The target is a lipocalin-like domain-containing protein from Actinomycetota.

Target sequence: MAIPPELLLGRWLHAHEEDTQDEMVFRPAAGKFPPARGRRGLDLKPDGSYAELRPGRDDRPEERAGRWTVEADDWLVVETESGASRRAMRIVAADGDAIVVRKPERE

Starting minibinder sequence: MPESERAYIIRQAFAYARYVLEEAEEDEFPEDEMRFLRQVLRILEEGDGEIDEARLYALFREYPGYGRYVRETFEEFLALLRR

Co-folded model of the target and the binder:
């Protein structure tokens, strides 16, 4: 299935409460969420730049810059600029209100 | 509040405690911070379906330099449960 990249654009937070055994759900950051400070997230920009949103080790929120692309029509590939992580996640669904992926693989 | 709503809020608190611990493990957080996060989850597990506020706040006092976002999140959960 080909996923239009425009459905992936924007800032997304992990809605871990909606996860299944094998899938992760991300919702738009502007939406309502149950309490969970320090939610991980993805900021996917049209120019292929990416920010990974995560809590820092000193309890401060941080963003880690990187790049993103969609490979083989349905694989979301993200990589931080530091090279600390590269992940490929198969997109199960994307419709502007959610991104659902298979749990990440680290390569 | 209805008991079903209370149980739902407590399930969300458990989901959060597991989530932050799992993410910290993946990022290989320092062992003292890992001990803090594991104890948060332990307190919830030992609370038998309720949140033991006294133990939780005692833990937060023991680790004043860590887990502000965790502490603030649990304050939000406790505020919801007091409605």
């Amino acid at each position: 299935m080909a996923i239009p990249p425009e459905l992936l654009l924007g800032r997304w937070l992990h809605a871990h409460e909606e996860d299944t055994q094998d899938e992760m759900v991300f919702r738009p950051a502007a939406g309502k969420f149950p309490p969970a400070r320090g939610r991980r997230g993805l900021d996917l920009k049209p120019d292929g730049s990416y920010a990974e949103l995560r809590p820092g080790r000193d309890d401060r929120p941080e963003e880690r810059a990187g790049r993103w692309t969609v490979e083989a029509d349905d694989w979301l590939v993200v990589e931080t600029e530091s090279g600390a992580s590269r992940r490929a996640m198969r997109i199960v669904a994307a419709d502007g209100d959610a991104i659902v992926v298979r749990k990440p693989e680290r390569e | 509040m209805p008991e079903s709503e209370r149980a739902y809020i407590i399930r969300q608190a458990f989901a959060y405690a597991r989530y932050v611990l799992e993410e910290a493990e993946e990022d290989e957080f320092p062992e003292d911070e890992m001990r803090f996060l594991r104890q948060v989850l332990r307190i919830l597990e030992e609370g038998d379906g309720e949140i033991d506020e006294a133990r939780l706040y005692a833990l937060f006092r023991e680790y004043p330099g860590y887990g502000r976002y965790v502490r603030e999140t649990f304050e939000e959960f406790l505020a919801l449960l007091r409605r």

The structures and binding outcomes below were all computed, with no experimental measurements behind them.

## Trial 1

Following Y19W, E23K, E28R and E33L, the target was predicted to be bound far worse than by the parent sequence, the best design so far and here the starting one. No reliable pose emerged. In helix 1, the binder's Y19 had rested against target H14 and H16, and its E23 had formed a salt bridge with target R40. A bulkier ring or a lysine facing arginine could have been responsible, but neither was tested alone.

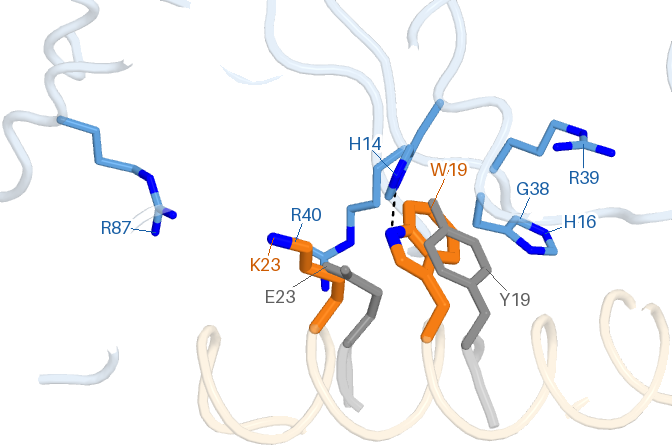
Y19W and E23K near target H14, H16 and R40, with old side chains in gray, new ones in orange and target residues in blue. These views use one predicted model apiece and draw its polar contacts as dashes; the description keeps to bonds found in a majority of the models.

## Trial 2

With E23D, E26Y, E28D and F77A, the modelled complex seemed far more loosely bound. Its geometry was uncertain. Aspartate shortened the acid reaching target R40, and alanine removed the helix 4 ring that had lain against target P35, but their effects could not be separated from the rest.

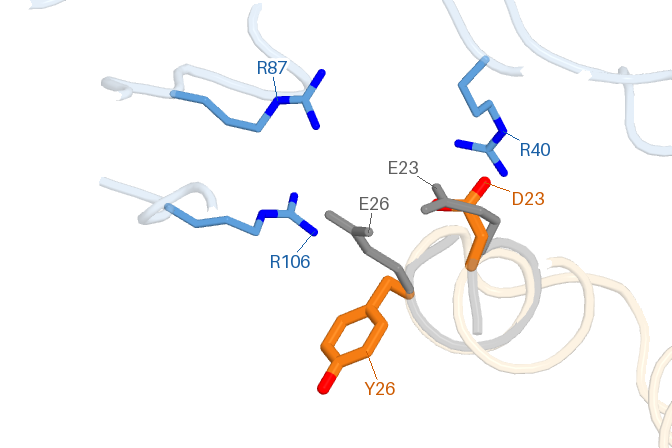
E26Y and E23D, overlaid on the parent's pose, near target R40, R87 and R106.

## Trial 3

Predicted binding rose with E23I, and this variant became the parent sequence. Isoleucine gave up the salt bridge but still packed against target R40, whose long aliphatic stem can accommodate a hydrophobic neighbor. The binder's E26 took over the charge pairing, and its Y19 gained a hydrogen bond to target H14. This division of packing and charge between two positions may explain the gain.

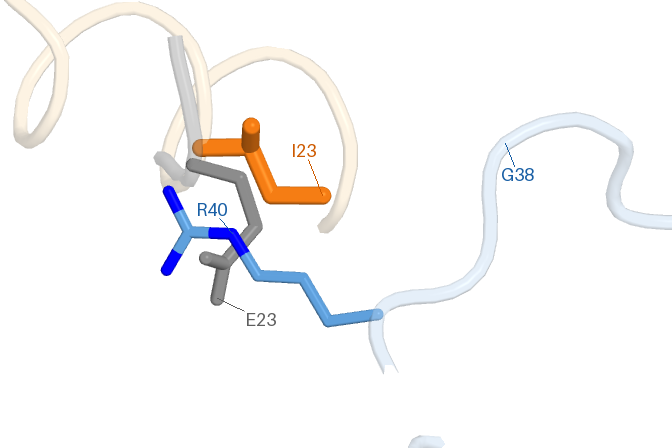
E23I beside target G38 and R40.

## Trial 4

For the variant with Y19F, D27R, P30A and F77Q, predicted binding deteriorated sharply. No dependable pose remained. The binder lost the hydroxyl at 19, the proline against target R57 and the ring against target P35. It also placed arginine where D27 had paired with target R40 and R54, making repulsion one plausible cause among several.

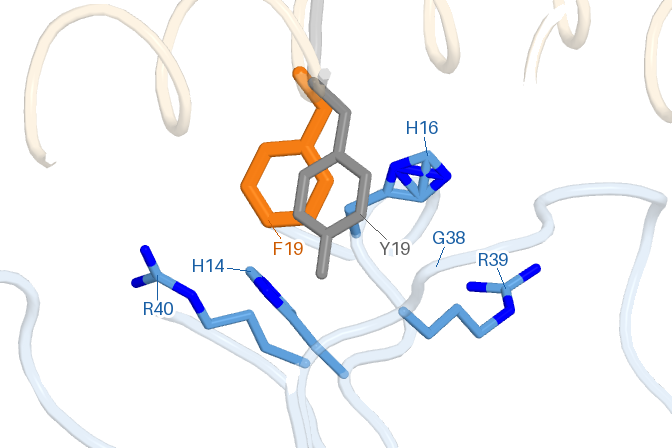
Y19F, overlaid on the parent's pose, near target H14, H16 and R40.

## Trial 5

The variant with Y19Q, E26Q, E72D and T73I was expected to bind far less tightly than the parent sequence. It could not be placed with confidence. Together, the substitutions removed the ring at 19, neutralized a partner of target R40, shortened the acid paired with target R37 and eliminated a hydroxyl near that residue's backbone. None could be singled out.

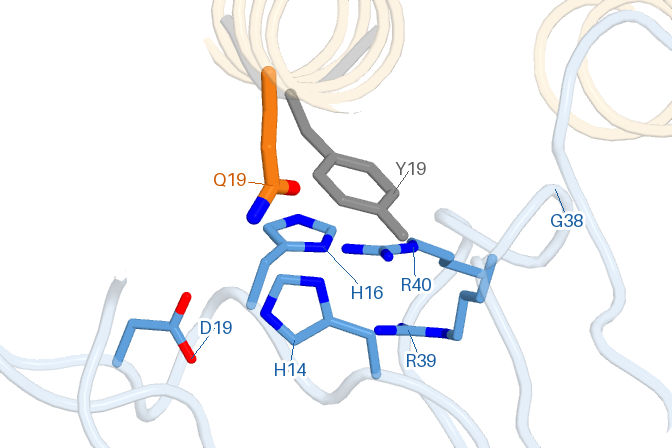
Y19Q near target H14, H16, R39 and R40.

## Trial 6

In terms of predicted binding, D27N was a step backward. Salt bridges to target R40 and R54 gave way to a hydrogen bond with R54. Farther along helix 1, Y16 lost its hydrogen bond to the backbone of target R37, and Y19 lost contact with target R39. The cost may have reflected this wider loosening, or a polar amide's poor fit, rather than charge alone.

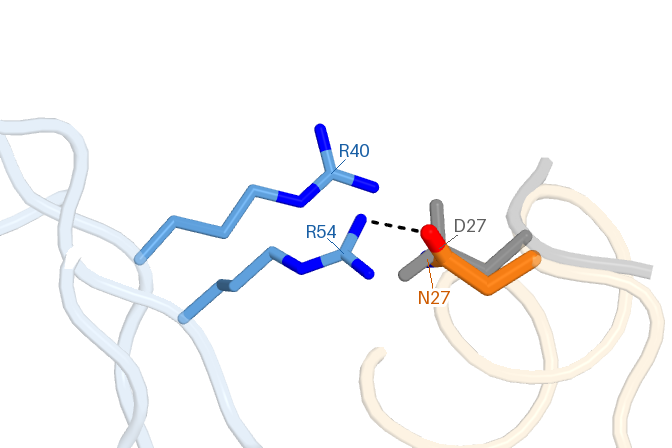
D27N beside target R40 and R54.

## Trial 7

Following Y16F, the target was predicted to be bound far worse than by the parent sequence. Phenylalanine still lay against target A36, but the hydrogen bond to the backbone of target R37 disappeared. The binder's R68 and Y69 also lost contacts with target D59 and P55, respectively, while its F29 gained one with target R57. The hydroxyl may have helped seat the binder, though these changes did not fully explain so large a loss.

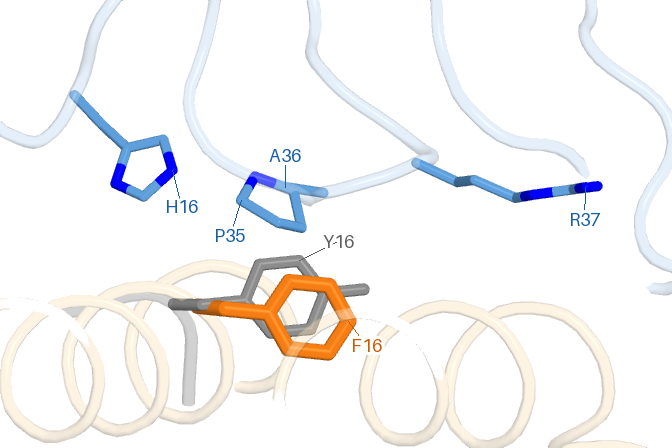
Y16F beside target P35, A36 and R37.

## Trial 8

With I23Y, the modelled complex seemed more loosely bound. Tyrosine kept the contact with target R40, reached P55 and formed hydrogen bonds to R54 and the P55 backbone. However, the binder's Y19 lost its hydrogen bond to target H14 and its packing against R39. The large ring may have won its extra contacts at its neighbor's expense.

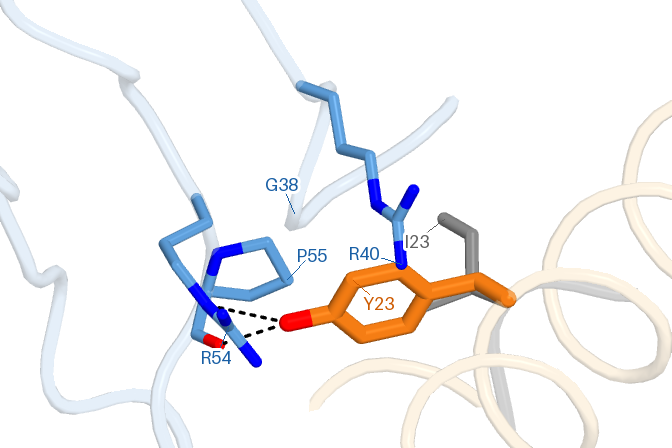
I23Y among target R40, R54 and P55.

## Trial 9

Computed binding dropped steeply with Y16R. No credible pose was found. The substitution replaced the ring against target A36 with a flexible, positive side chain near target R37 and R39, so lost packing and repulsion were both plausible causes.

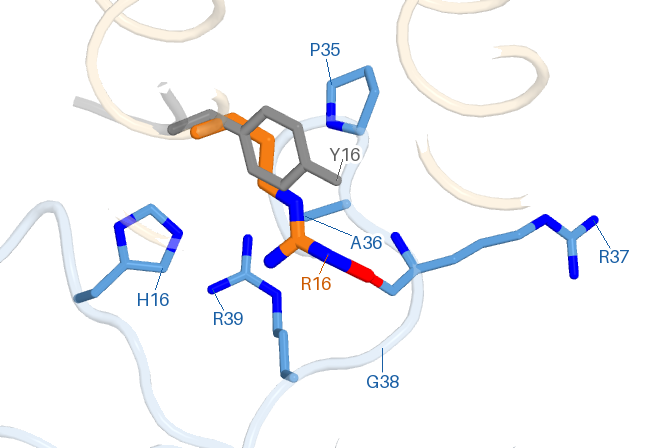
Y16R near target A36, R37 and R39.

## Trial 10

For the Y69N variant, predicted binding improved, and it became the parent sequence. At this helix 4 position, asparagine kept the contacts with target R37 and D59, gave up P55 and added a hydrogen bond from its own backbone to D59. The smaller residue may have let the helix settle against that aspartate. The binder's Y16 and Y19 lost their hydrogen bonds to target R37 and H14, respectively, so neither bond appeared indispensable.

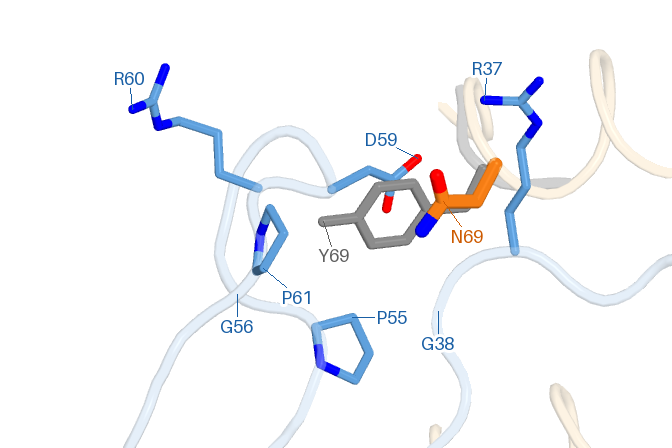
Y69N near target R37, P55 and D59.

## Trial 11

The Y19L variant was expected to bind far less tightly than the parent sequence. Leucine touched target H16 but lost H14 and the hydrogen bond to the R40 backbone. The binder shifted, breaking the salt bridge from its D27 to target R40 and the backbone hydrogen bond from its R68 to target D59. Tyrosine's combination of ring and hydroxyl probably helped fix the pose.

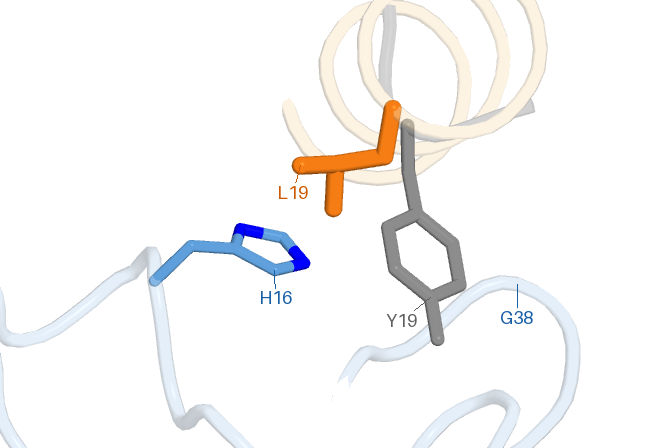
Y19L near target H16 and G38, with the old binder overlaid on the new pose.

## Trial 12

In terms of predicted binding, Q12L, A15L, D48G and F77Y together were an improvement, and all were carried forward. In helix 1, L12 kept the contact with target P34, and both new leucines packed against target E17. The binder's Y77 stayed against target P35 and added a hydrogen bond to its backbone, while loop position 48 remained without a stable contact. The binder's Y19 regained its bond to target H14, although its E33 now sat close to the like-charged target D59. Added packing and hydrogen bonding probably helped, but no single substitution could be credited.

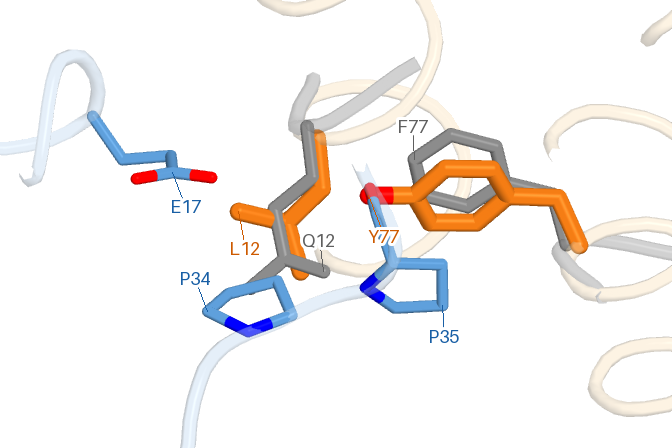
Q12L and F77Y beside target E17, P34 and P35.

## Trial 13

Following D27M, the target was predicted to be bound about as well as by the parent sequence, which was retained. Methionine traded both salt bridges for packing against target R54, and the binder's I23 reached target P55. Nonpolar contact apparently compensated for the charge here, as asparagine had not in an earlier parent.

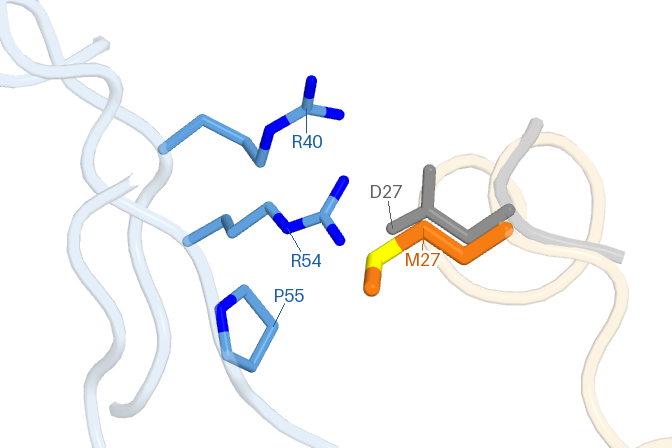
D27M near target R40, R54 and P55.

## Trial 14

With Y16H, Y19Q, T73E and E76A, the modelled complex seemed far more loosely bound. The binder's new H16 only grazed the target, and its Q19 left the target's histidines for the region around G38 to R40. In helix 4, E73 lacked threonine's hydrogen bond to the backbone of target R37, and A76 lost glutamate's salt bridge to that arginine. Both let go of target P35. The pose shifted, probably because several anchors changed at once.

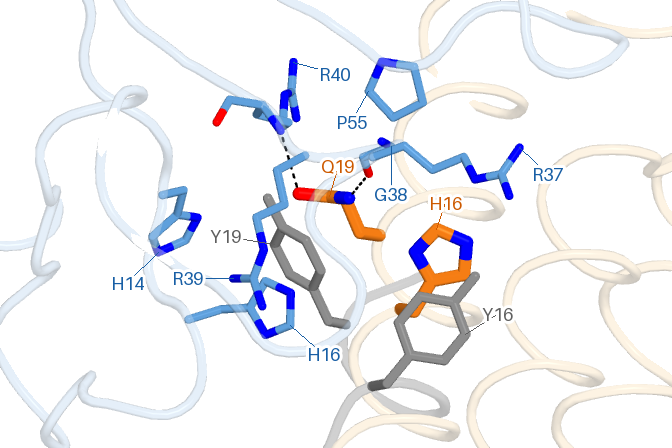
Y19Q and Y16H near target H14, H16 and R37 to R40.

## Trial 15

Predicted binding stayed about level with E33K, which was not kept. This helix 2 substitution turned a like-charge encounter with target D59 into a salt bridge and added a hydrogen bond to the backbone of target R57. These favorable-looking contacts did not explain the lack of gain.

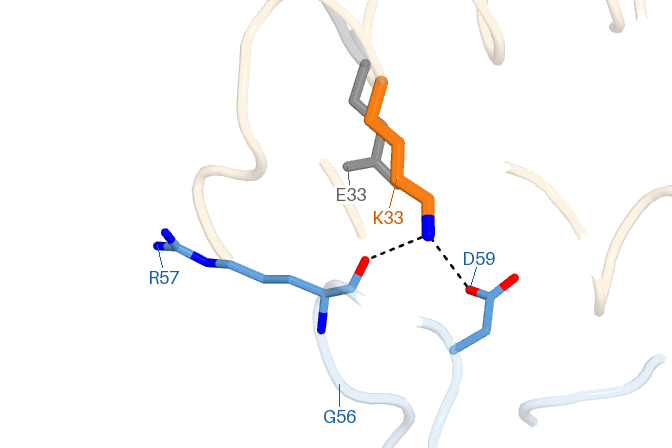
E33K beside target R57 and D59.

## Trial 16

For the variant with E26Q, D27E, G67A and L80I, predicted binding persisted essentially unchanged, and the parent sequence stood. The binder's Q26 lost the salt bridge to target R40, while its E27 kept both arginine partners but approached target E52. Its I80 only brushed target P35, and the backbone hydrogen bonds from 68 and 69 to target D59 disappeared. The return of the bond from binder Y16 to target R37 may have offset some losses.

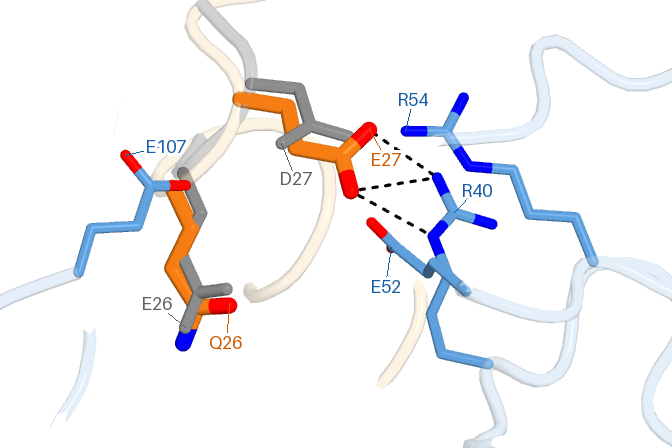
D27E and E26Q near target R40, E52 and R54.

## Trial 17

The R68N variant was expected to bind about as well as the parent sequence, and it was not adopted. The hydrogen bond to target D59 came from the binder's backbone and survived the substitution, suggesting that the arginine side chain contributed little.

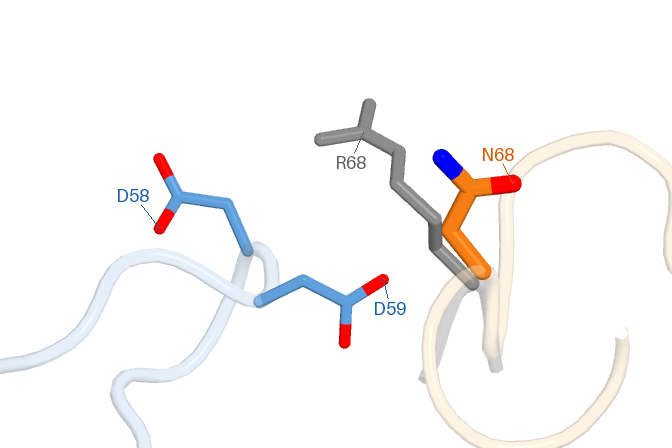
R68N beside target D58 and D59.

## The final design

The best design came from trial 12 and was predicted to bind far better than the start, with a confidently modelled interface. It carried Q12L, A15L, E23I, D48G, Y69N and F77Y.

Final sequence: MPESERAYIIRLAFLYARYVLEIAEEDEFPEDEMRFLRQVLRILEEGGGEIDEARLYALFREYPGYGRNVRETFEEYLALLRR

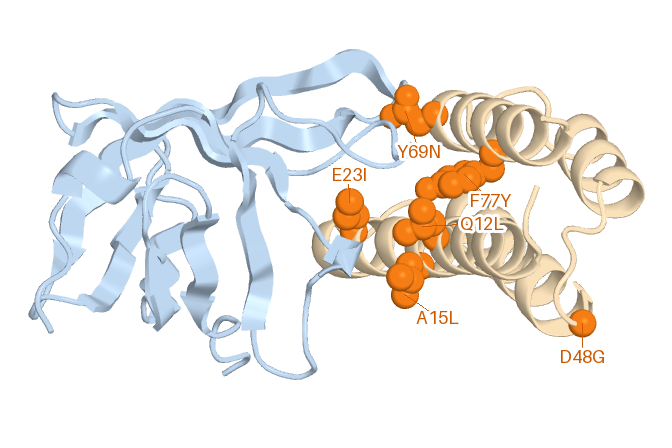
The final complex, with the target in pale blue, the binder in pale orange and side chains that differ from the start as orange spheres.

The predictions favored a binder that gripped the target's arginine-rich loop, P34 to R40, with helices 1 and 4. The clearest preferences were for tyrosine at binder position 16, against target A36, and at 19, against target H14, H16 and R39. Position 23 favored a compact hydrophobic residue against target R40. Position 27 accepted an acid or methionine beside target R54, and 69 preferred asparagine to tyrosine beside target D59.

Leucines at binder positions 12 and 15 and tyrosine at 77 were favored only as part of a group. Binder E72 and E76 paired with target R37, while T73 and L80 covered target P35, though none was tested alone. Positions 33 and 68 tolerated change without benefit.

The predictions argued against replacing Y16 or Y19, putting tyrosine at 23 or asparagine at 27, and, less certainly, pointing positive side chains at the target's arginines.